Reading a minibinder's interface with ribosomal protein bL21

The starting design is a helical minibinder of 87 residues that rests its second and third helices against strands and loops of its target, large ribosomal subunit protein bL21 from Clostridia.

Starting design: GLREEMFRELDAVDRDFYREMRELKRRFLAGELSKEEALRRLYGIMGRYGERMERVRRKFGKMALEEVVDRITAGIEAMRELEELIQ

Target: MYAVVVTGGKQYKVQEGDTLYIEKLNAEPGQKVELTEVLLVEKDGQVKVGTPKVEGAKIVLDVVRHGKGQKIIVFKYKPKKNYRRKKGHRQPFTQVVVEKIEA

Here is the predicted structure of the unmutated complex.
């Protein structure tokens, strides 16, 4: 069973038991968080797509911890001219485990 | 064969979906649609896409499932990009 869920403006394709590093949630480690912006559910081979969300679907996350990721420097190309790299940023994240997909 | 027929049907569904998405974006950026009407049309396009892909999944069974899920997942990403532009 798969789901596509949105949280923090980003899309994640998930299954039960997955560990995810998502946009920071306002929740404490050990808490459960429910996400209802579910855009796709696959169950028993059937696929449902939300318009805009799949009604009655939710995802339960177990919050593990918060942290900051490695810095991400994004260049479309790296020319050999005297071109300086852009300053990197560490992105805050929340590590969660997908406890349950209800659909 | 059967596999080639499946891919032709999936490609046709995608072709129509991405064409509709491009046209909706064009109309919105041209000022032809309100935000509310553009969103209504966007979700309508997504709904028809899901229905057509489910028909392919049902017709071809197990052979189609993974491909249908992957294509819809990519389509959702495209829909969300346009949704963000409209909002």
């Amino acid at each position: 069973m798969y789901a596509v869920v949105v949280t923090g403006g980003k899309q994640y394709k998930v299954q039960e038991g997955d560990t995810l590093y998502i946009e920071k949630l306002n929740a404490e480690p050990g808490q459960k968080v429910e996400l209802t912006e579910v855009l796709l559910v696959e169950k028993d081979g059937q696929v449902k797509v939300g318009t805009p969300k799949v009604e009655g679907a939710k995802i339960v996350l177990d919050v593990v911890r918060h942290g900051k990721g490695q810095k991400i420097i994004v260049f479309k190309y790296k020319p050999k001219k005297n071109y300086r790299r852009k300053k990197g940023h560490r992105q805050p994240f929340t590590q969660v485990v997908v406890e349950k997909i209800e659909a | 064969g059967l596999r080639e027929e499946m891919f032709r049907e999936l490609d046709a569904v995608d072709r129509d979906f991405y064409r509709e998405m491009r046209e909706l974006k064009r109309r919105f950026l041209a000022g032809e649609l309100s935000k509310e009407e553009a969103l209504r049309r966007l979700y309508g396009i997504m709904g028809r896409y899901g229905e057509r892909m489910e028909r392919v999944r049902r017709k071809f069974g197990k052979m189609a499932l993974e491909e249908v899920v992957d294509r819809i997942t990519a389509g959702i990403e495209a829909m969300r990009e346009l949704e963000e532009l409209i909002q």

On binder helix 3, I72, T73 and I76 cover a hydrophobic patch made of target V4, L39, L40 and V49, while L65, V69, D70 and R80 reach its more polar surroundings. On binder helix 2, Y43 meets target T51 and P52, M46 touches target V49, and E54 and R57 hydrogen-bond to the target backbone at V47 and G45 respectively.

All structures here are computer models, and every outcome is predicted from them rather than measured. Each candidate makes one substitution in the running best, initially the starting design, and is compared with it.

Q: Binder I76, on helix 3, lies against target L39 and L40. What does I76L do?

A: It comes out far ahead in the prediction and becomes the running best. L76 touches target V4 and L39, and binder E77 gains a contact with target Q11. Leucine is the same size as isoleucine but branches farther from the backbone, which may suit both this patch and the helix.

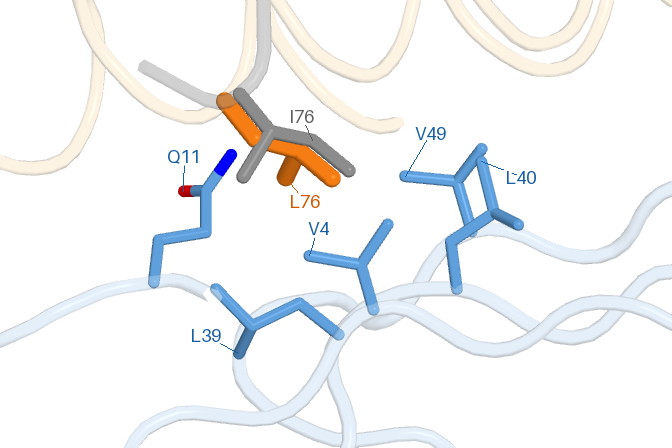
I76L near target V4, Q11, L39 and L40, with the old side chain in gray, the new one in orange and target residues in blue. These views use one predicted model apiece and draw its polar contacts as dashes; the text goes by what most predictions agree on, which may be fewer bonds.

Q: In the running best, binder V69 on helix 3 touches target E42. How does V69F fare?

A: This candidate is a far poorer predicted binder, so valine stays. It cannot be placed on the target with confidence. A rigid aromatic ring may be too bulky for the space beside target E42.

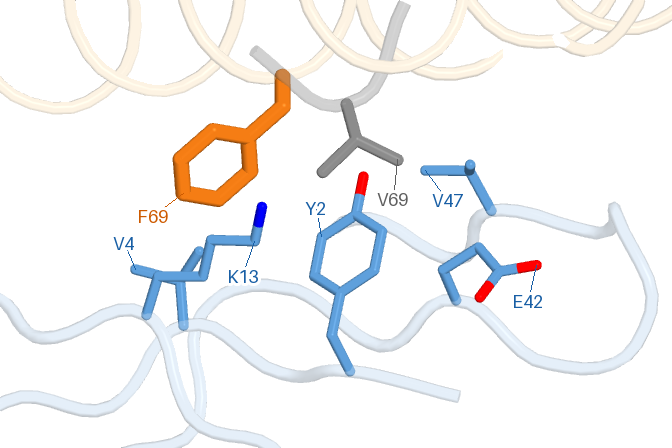
V69F with target Y2, V4, K13, E42 and V47.

Q: Binder R80, on helix 3, contacts target V6, Q11 and L39 and hydrogen-bonds to the backbone of G9. What follows from R80T?

A: The substitution is expected to hurt greatly and is dropped. No reliable bound arrangement emerges. Threonine is probably too short to replace either arginine's long nonpolar stem or its hydrogen-bonding tip.

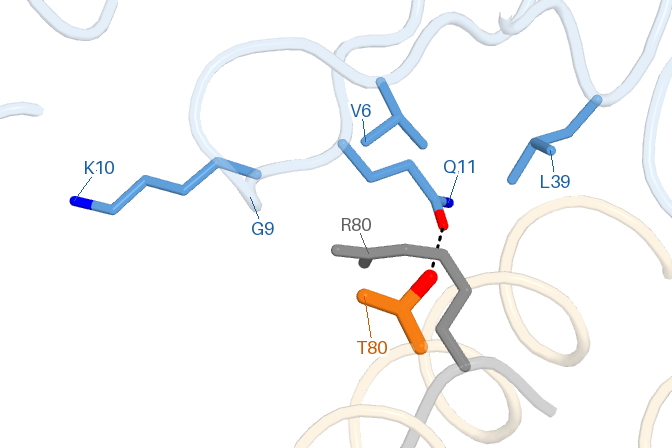
R80T with target V6, G9, Q11 and L39.

Q: Binder E66, on helix 3, only grazes target Y2. What is the effect of E66M?

A: It is expected to help, and M66 joins L76 in the running best. The methionine settles against target Y2. A flexible, nonpolar side chain is plausibly a better partner for that aromatic ring than a charged carboxylate.

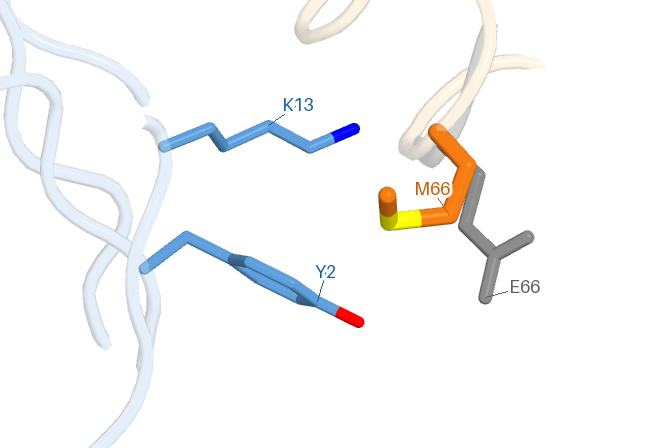
E66M beside target Y2 and K13.

Q: Binder L76 touches target V4 and L39. With M66 present, what happens when L76I restores the starting residue?

A: The candidate comes out behind in the prediction, and leucine is kept. Isoleucine contacts target V4, L39 and L40, but binder E77 loses target Q11. That contact comes and goes with leucine in both comparisons, suggesting that how the helix sits matters more than how many residues this side chain touches.

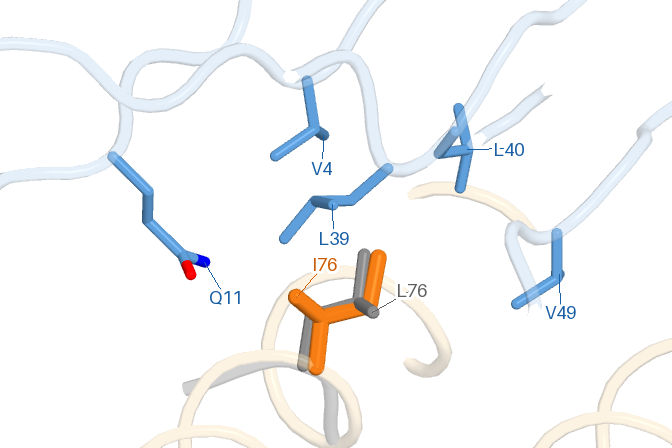
L76I with target V4, Q11, L39 and L40.

Q: Binder L65, on helix 3, rests against target E42 and G45. How does L65M compare?

A: It falls far behind in the prediction, so L65 remains. Methionine touches the same target residues, and the contacts do not explain the difference.

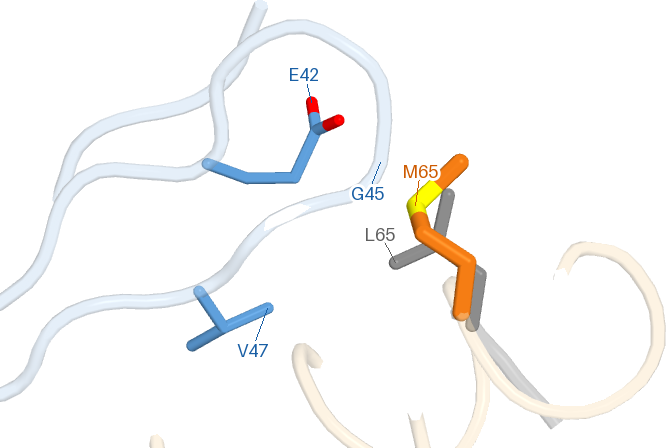
L65M near target E42, G45 and V47.

Q: Binder L76 sits over target V4 and L39. What does L76M do there?

A: The result is a much poorer predicted binder, and leucine stays. The model finds no dependable placement for it. Since leucine, isoleucine and methionine are all hydrophobic and similar in size, the preference here is probably one of shape.

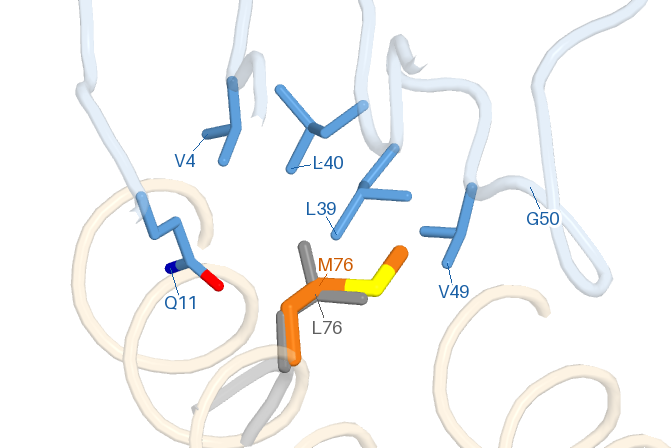
L76M laid onto the earlier design's pose, with target V4, Q11, L39, L40 and V49.

Q: Binder Y43, on helix 2, leans on the target loop residues T51 and P52. What comes of Y43I?

A: A large loss in binding is predicted, and the substitution is set aside. How this candidate would sit is uncertain. Aromatic rings often stack well against proline, and isoleucine may lack the flat face needed to cover target P52.

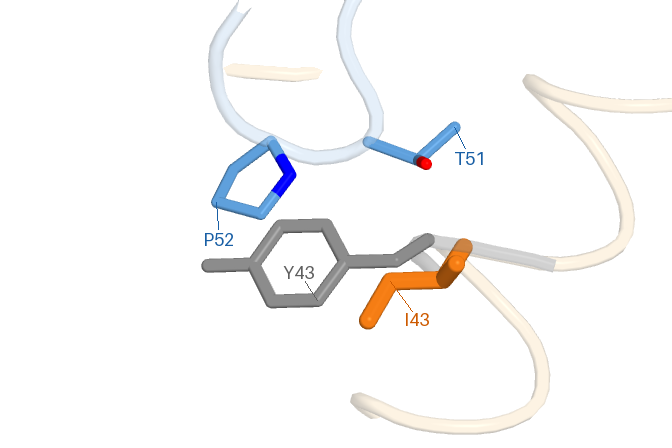
Y43I beside target T51 and P52.

Q: What about Y43V, which puts valine in place of the binder tyrosine touching target T51 and P52?

A: This candidate also lands far behind in the prediction and is not kept. Its position on the target is unresolved. Valine is smaller than isoleucine and presumably no better able to stand in for the ring.

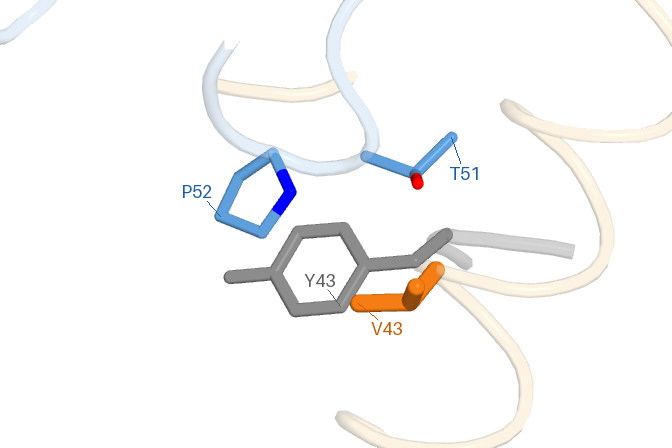
Y43V beside target T51 and P52.

Q: Binder I72, on helix 3, contacts target L40 and V49. How does I72L fare?

A: It comes out about level in the prediction, so the running best keeps I72. Leucine meets the same target residues, and binder L76 picks up target L40. Either branched hydrophobic side chain seems to fill this space adequately.

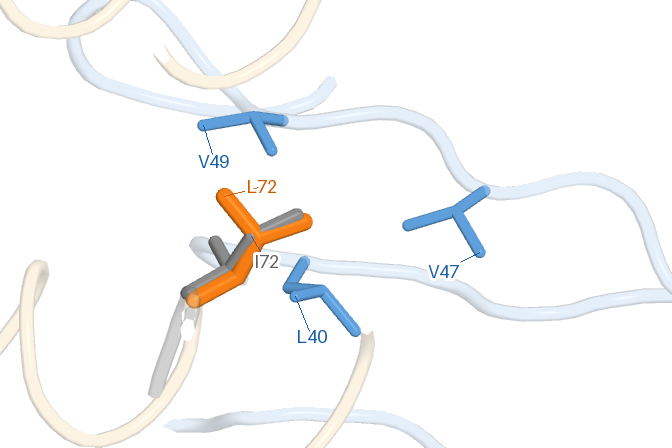
I72L with target L40, V47 and V49.

Q: Binder R57, on helix 2, lies against target G45 and hydrogen-bonds to its backbone. What does R57S change?

A: It is expected to hurt, and arginine is retained. Serine only brushes target G45, and binder E54 loses its hydrogen bond to the backbone of target V47. Binder L76 gains target L40, but this apparently does not make up for the lost polar attachments of helix 2.

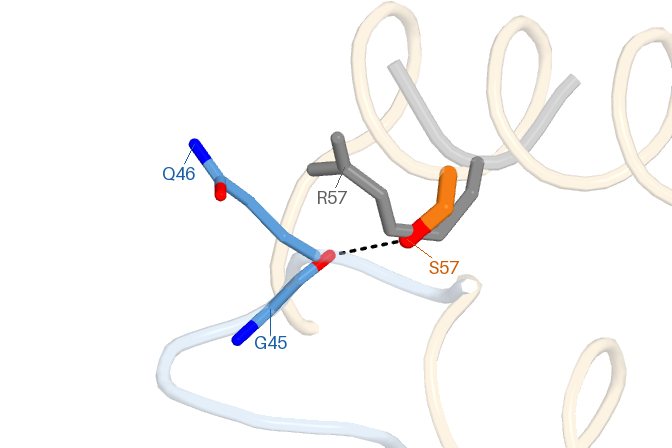
R57S near target G45 and Q46.

Q: Binder T73, on helix 3, touches target V4 and uses its own backbone to hydrogen-bond with target Q11. What is the result of T73V?

A: The candidate is a far poorer predicted binder, so T73 stays. The backbone hydrogen bond survives, but the contact with target V4 disappears, as does that between binder V69 and target E42. Exchanging a hydroxyl for a methyl may shift the helix, even though the two side chains are nearly the same shape.

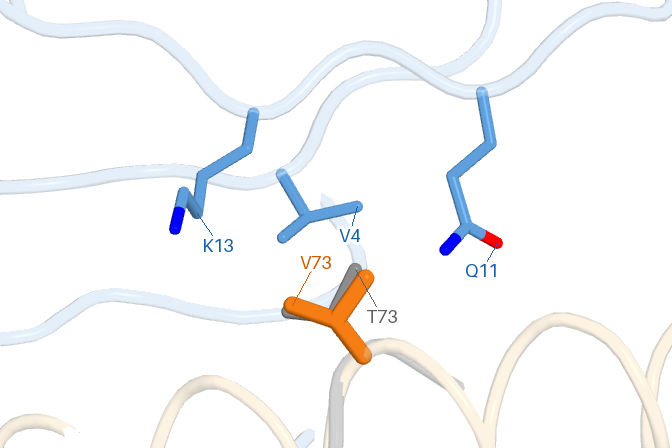
T73V with target V4, Q11 and K13.

Q: Binder Y43 covers target T51 and P52. How does Y43S, with its small polar side chain, compare?

A: It trails far behind in the prediction, and tyrosine remains. Serine makes only glancing contact with target T51 and none with P52. Together with the isoleucine and valine results, this suggests that the loop calls for tyrosine's reach and broad ring.

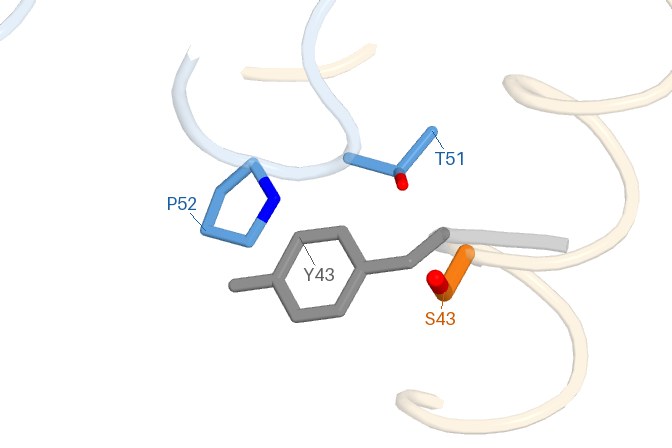
Y43S beside target T51 and P52.

Q: Binder R57 both touches target G45 and hydrogen-bonds to its backbone. What happens with R57L?

A: The substitution is expected to hurt badly and is not carried forward. There is no trustworthy model of the complex. Like serine, leucine lacks arginine's reach, and its side chain cannot donate a hydrogen bond at all, which may leave the target backbone without a partner.

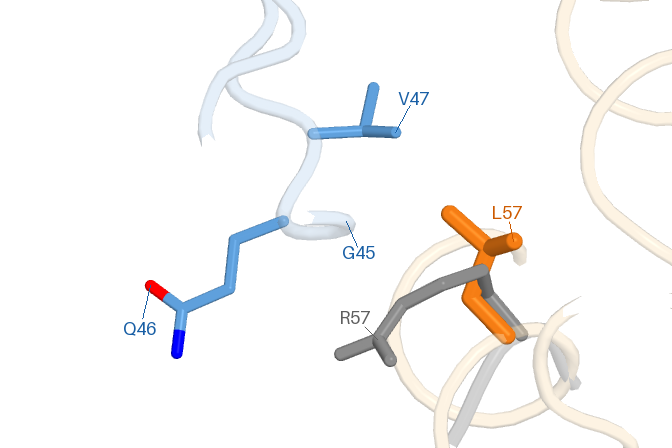
R57L laid onto the earlier design's pose, with target G45, Q46 and V47.

Q: Binder I72 nestles against target L40 and V49. What does I72Y do?

A: The prediction puts it far behind, and isoleucine stays. The candidate has no well-defined seat on the target. Given that leucine is tolerated, tyrosine is probably too large or too polar for this hydrophobic spot.

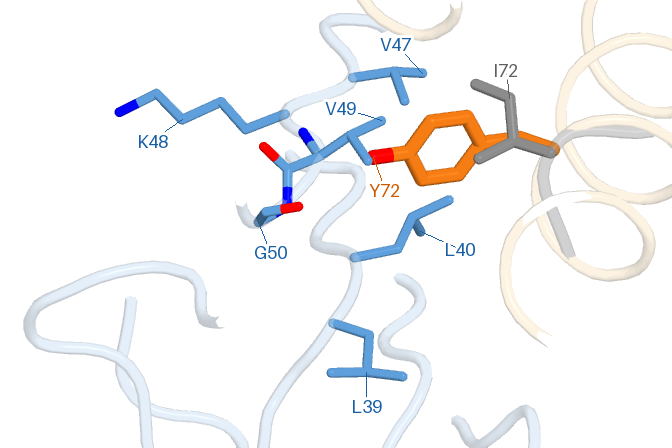
I72Y laid onto the earlier design's pose, with target L39, L40, V47 and V49.

Q: Binder V69 contacts target E42. How does V69I fare?

A: It gives a better predicted binder, and the running best now carries I69 along with M66 and L76. Isoleucine keeps target E42 and also reaches Y2, the ring that binder M66 touches. One extra carbon seems to close a gap, whereas phenylalanine may overfill it.

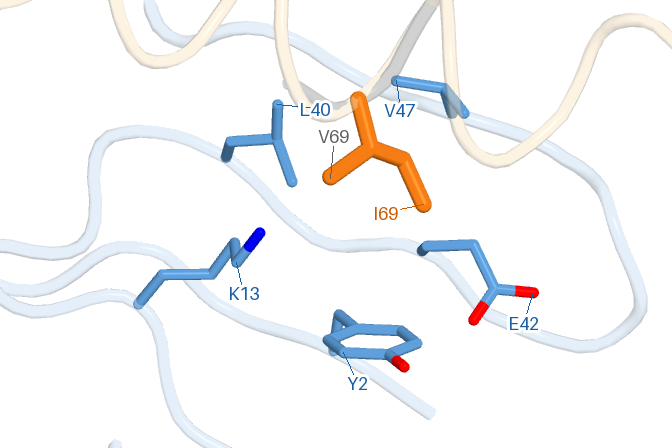
V69I with target Y2, K13, L40, E42 and V47.

Q: Binder D70, on helix 3, forms a salt bridge with target K13. What follows from D70I?

A: It comes out far behind in the prediction, so aspartate is kept. The modelled placement is too uncertain to read contacts from. Isoleucine has no charge to pair with the lysine, making loss of the salt bridge the likely cause.

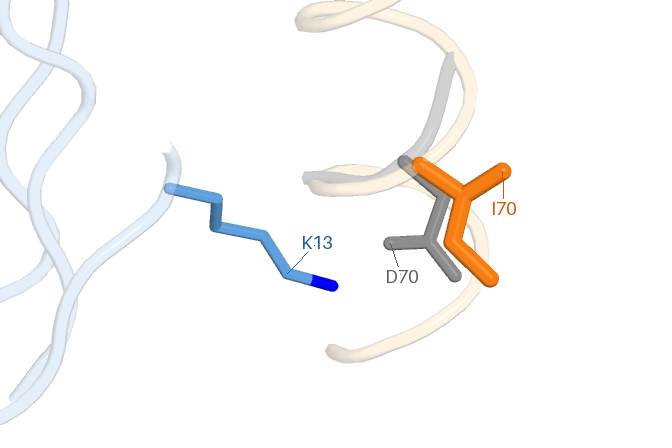
D70I beside target K13.

Q: Binder R80 spans target V6, Q11 and L39 and hydrogen-bonds to the backbone of G9. What is the effect of R80Y?

A: It is expected to hurt considerably, by a wide margin, and R80 stays. Tyrosine touches target V6 and G9 but lacks the hydrogen bond and the contacts with Q11 and L39. The binder backbone's hydrogen bond to target Q11 also moves from T73 to L76, hinting at a shifted helix. Bulk alone does not appear to replace arginine.

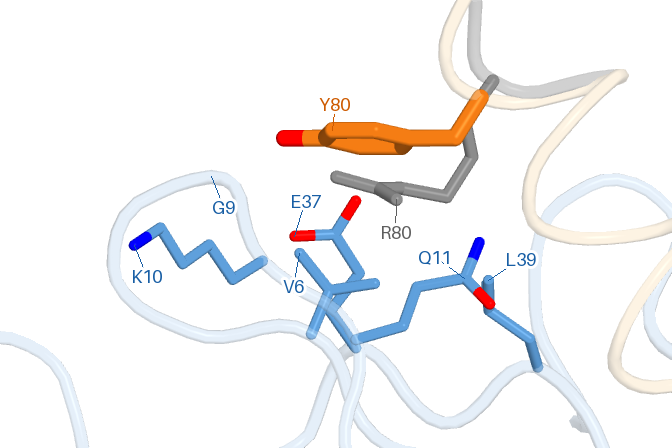
R80Y with target V6, G9, Q11 and L39.

Q: Binder M79, on helix 3, makes no consistent contact with the target. What does M79K do?

A: This candidate is a much poorer predicted binder, and methionine is retained. It cannot be positioned reliably, and the contacts offer no explanation. One possibility is that a charge here disturbs packing between the binder's own helices.

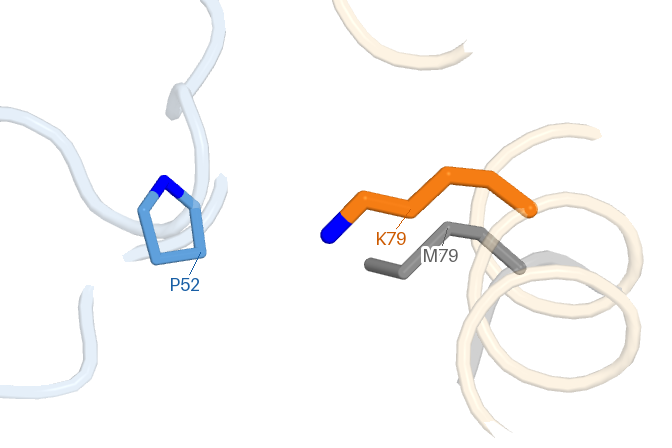
M79K with target P52.

The overall best design carries E66M, V69I and I76L. It comes out far ahead of the starting design in the prediction, and its interface is modelled with confidence.

Final design: GLREEMFRELDAVDRDFYREMRELKRRFLAGELSKEEALRRLYGIMGRYGERMERVRRKFGKMALMEVIDRITAGLEAMRELEELIQ

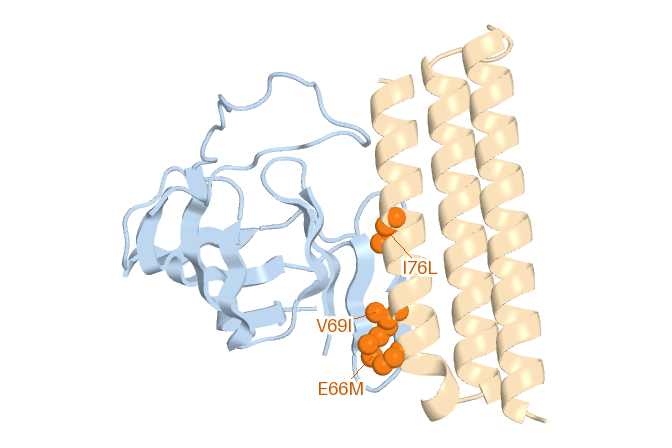
The whole final complex, with the target in pale blue, the binder in pale orange and the side chains that differ from the start as orange spheres.

Against this target, the predictions favor closely fitted hydrophobic side chains along binder helix 3: leucine at 76 over target V4 and L39, isoleucine or leucine at 72 over L40 and V49, and methionine at 66 with isoleucine at 69 against Y2. They also favor keeping binder L65 beside target E42 and G45, binder T73 against target V4, and the ring of binder Y43 on target T51 and P52.

Around that core, the predictions favor charged side chains with specific partners: binder D70 for target K13, and the long binder R57 and R80 for the target backbone at G45 and G9. Binder M46 and E54 also contact the target, though no candidate varies them.

The changes to avoid, by these predictions, are aromatic bulk at binder positions 69 and 72, smaller side chains at 43, uncharged replacements at 57, 70 and 80, and lysine at 79. Even the mild-looking L65M, T73V and L76M carry large predicted costs, so being hydrophobic and about the same size is not enough to assure a fit.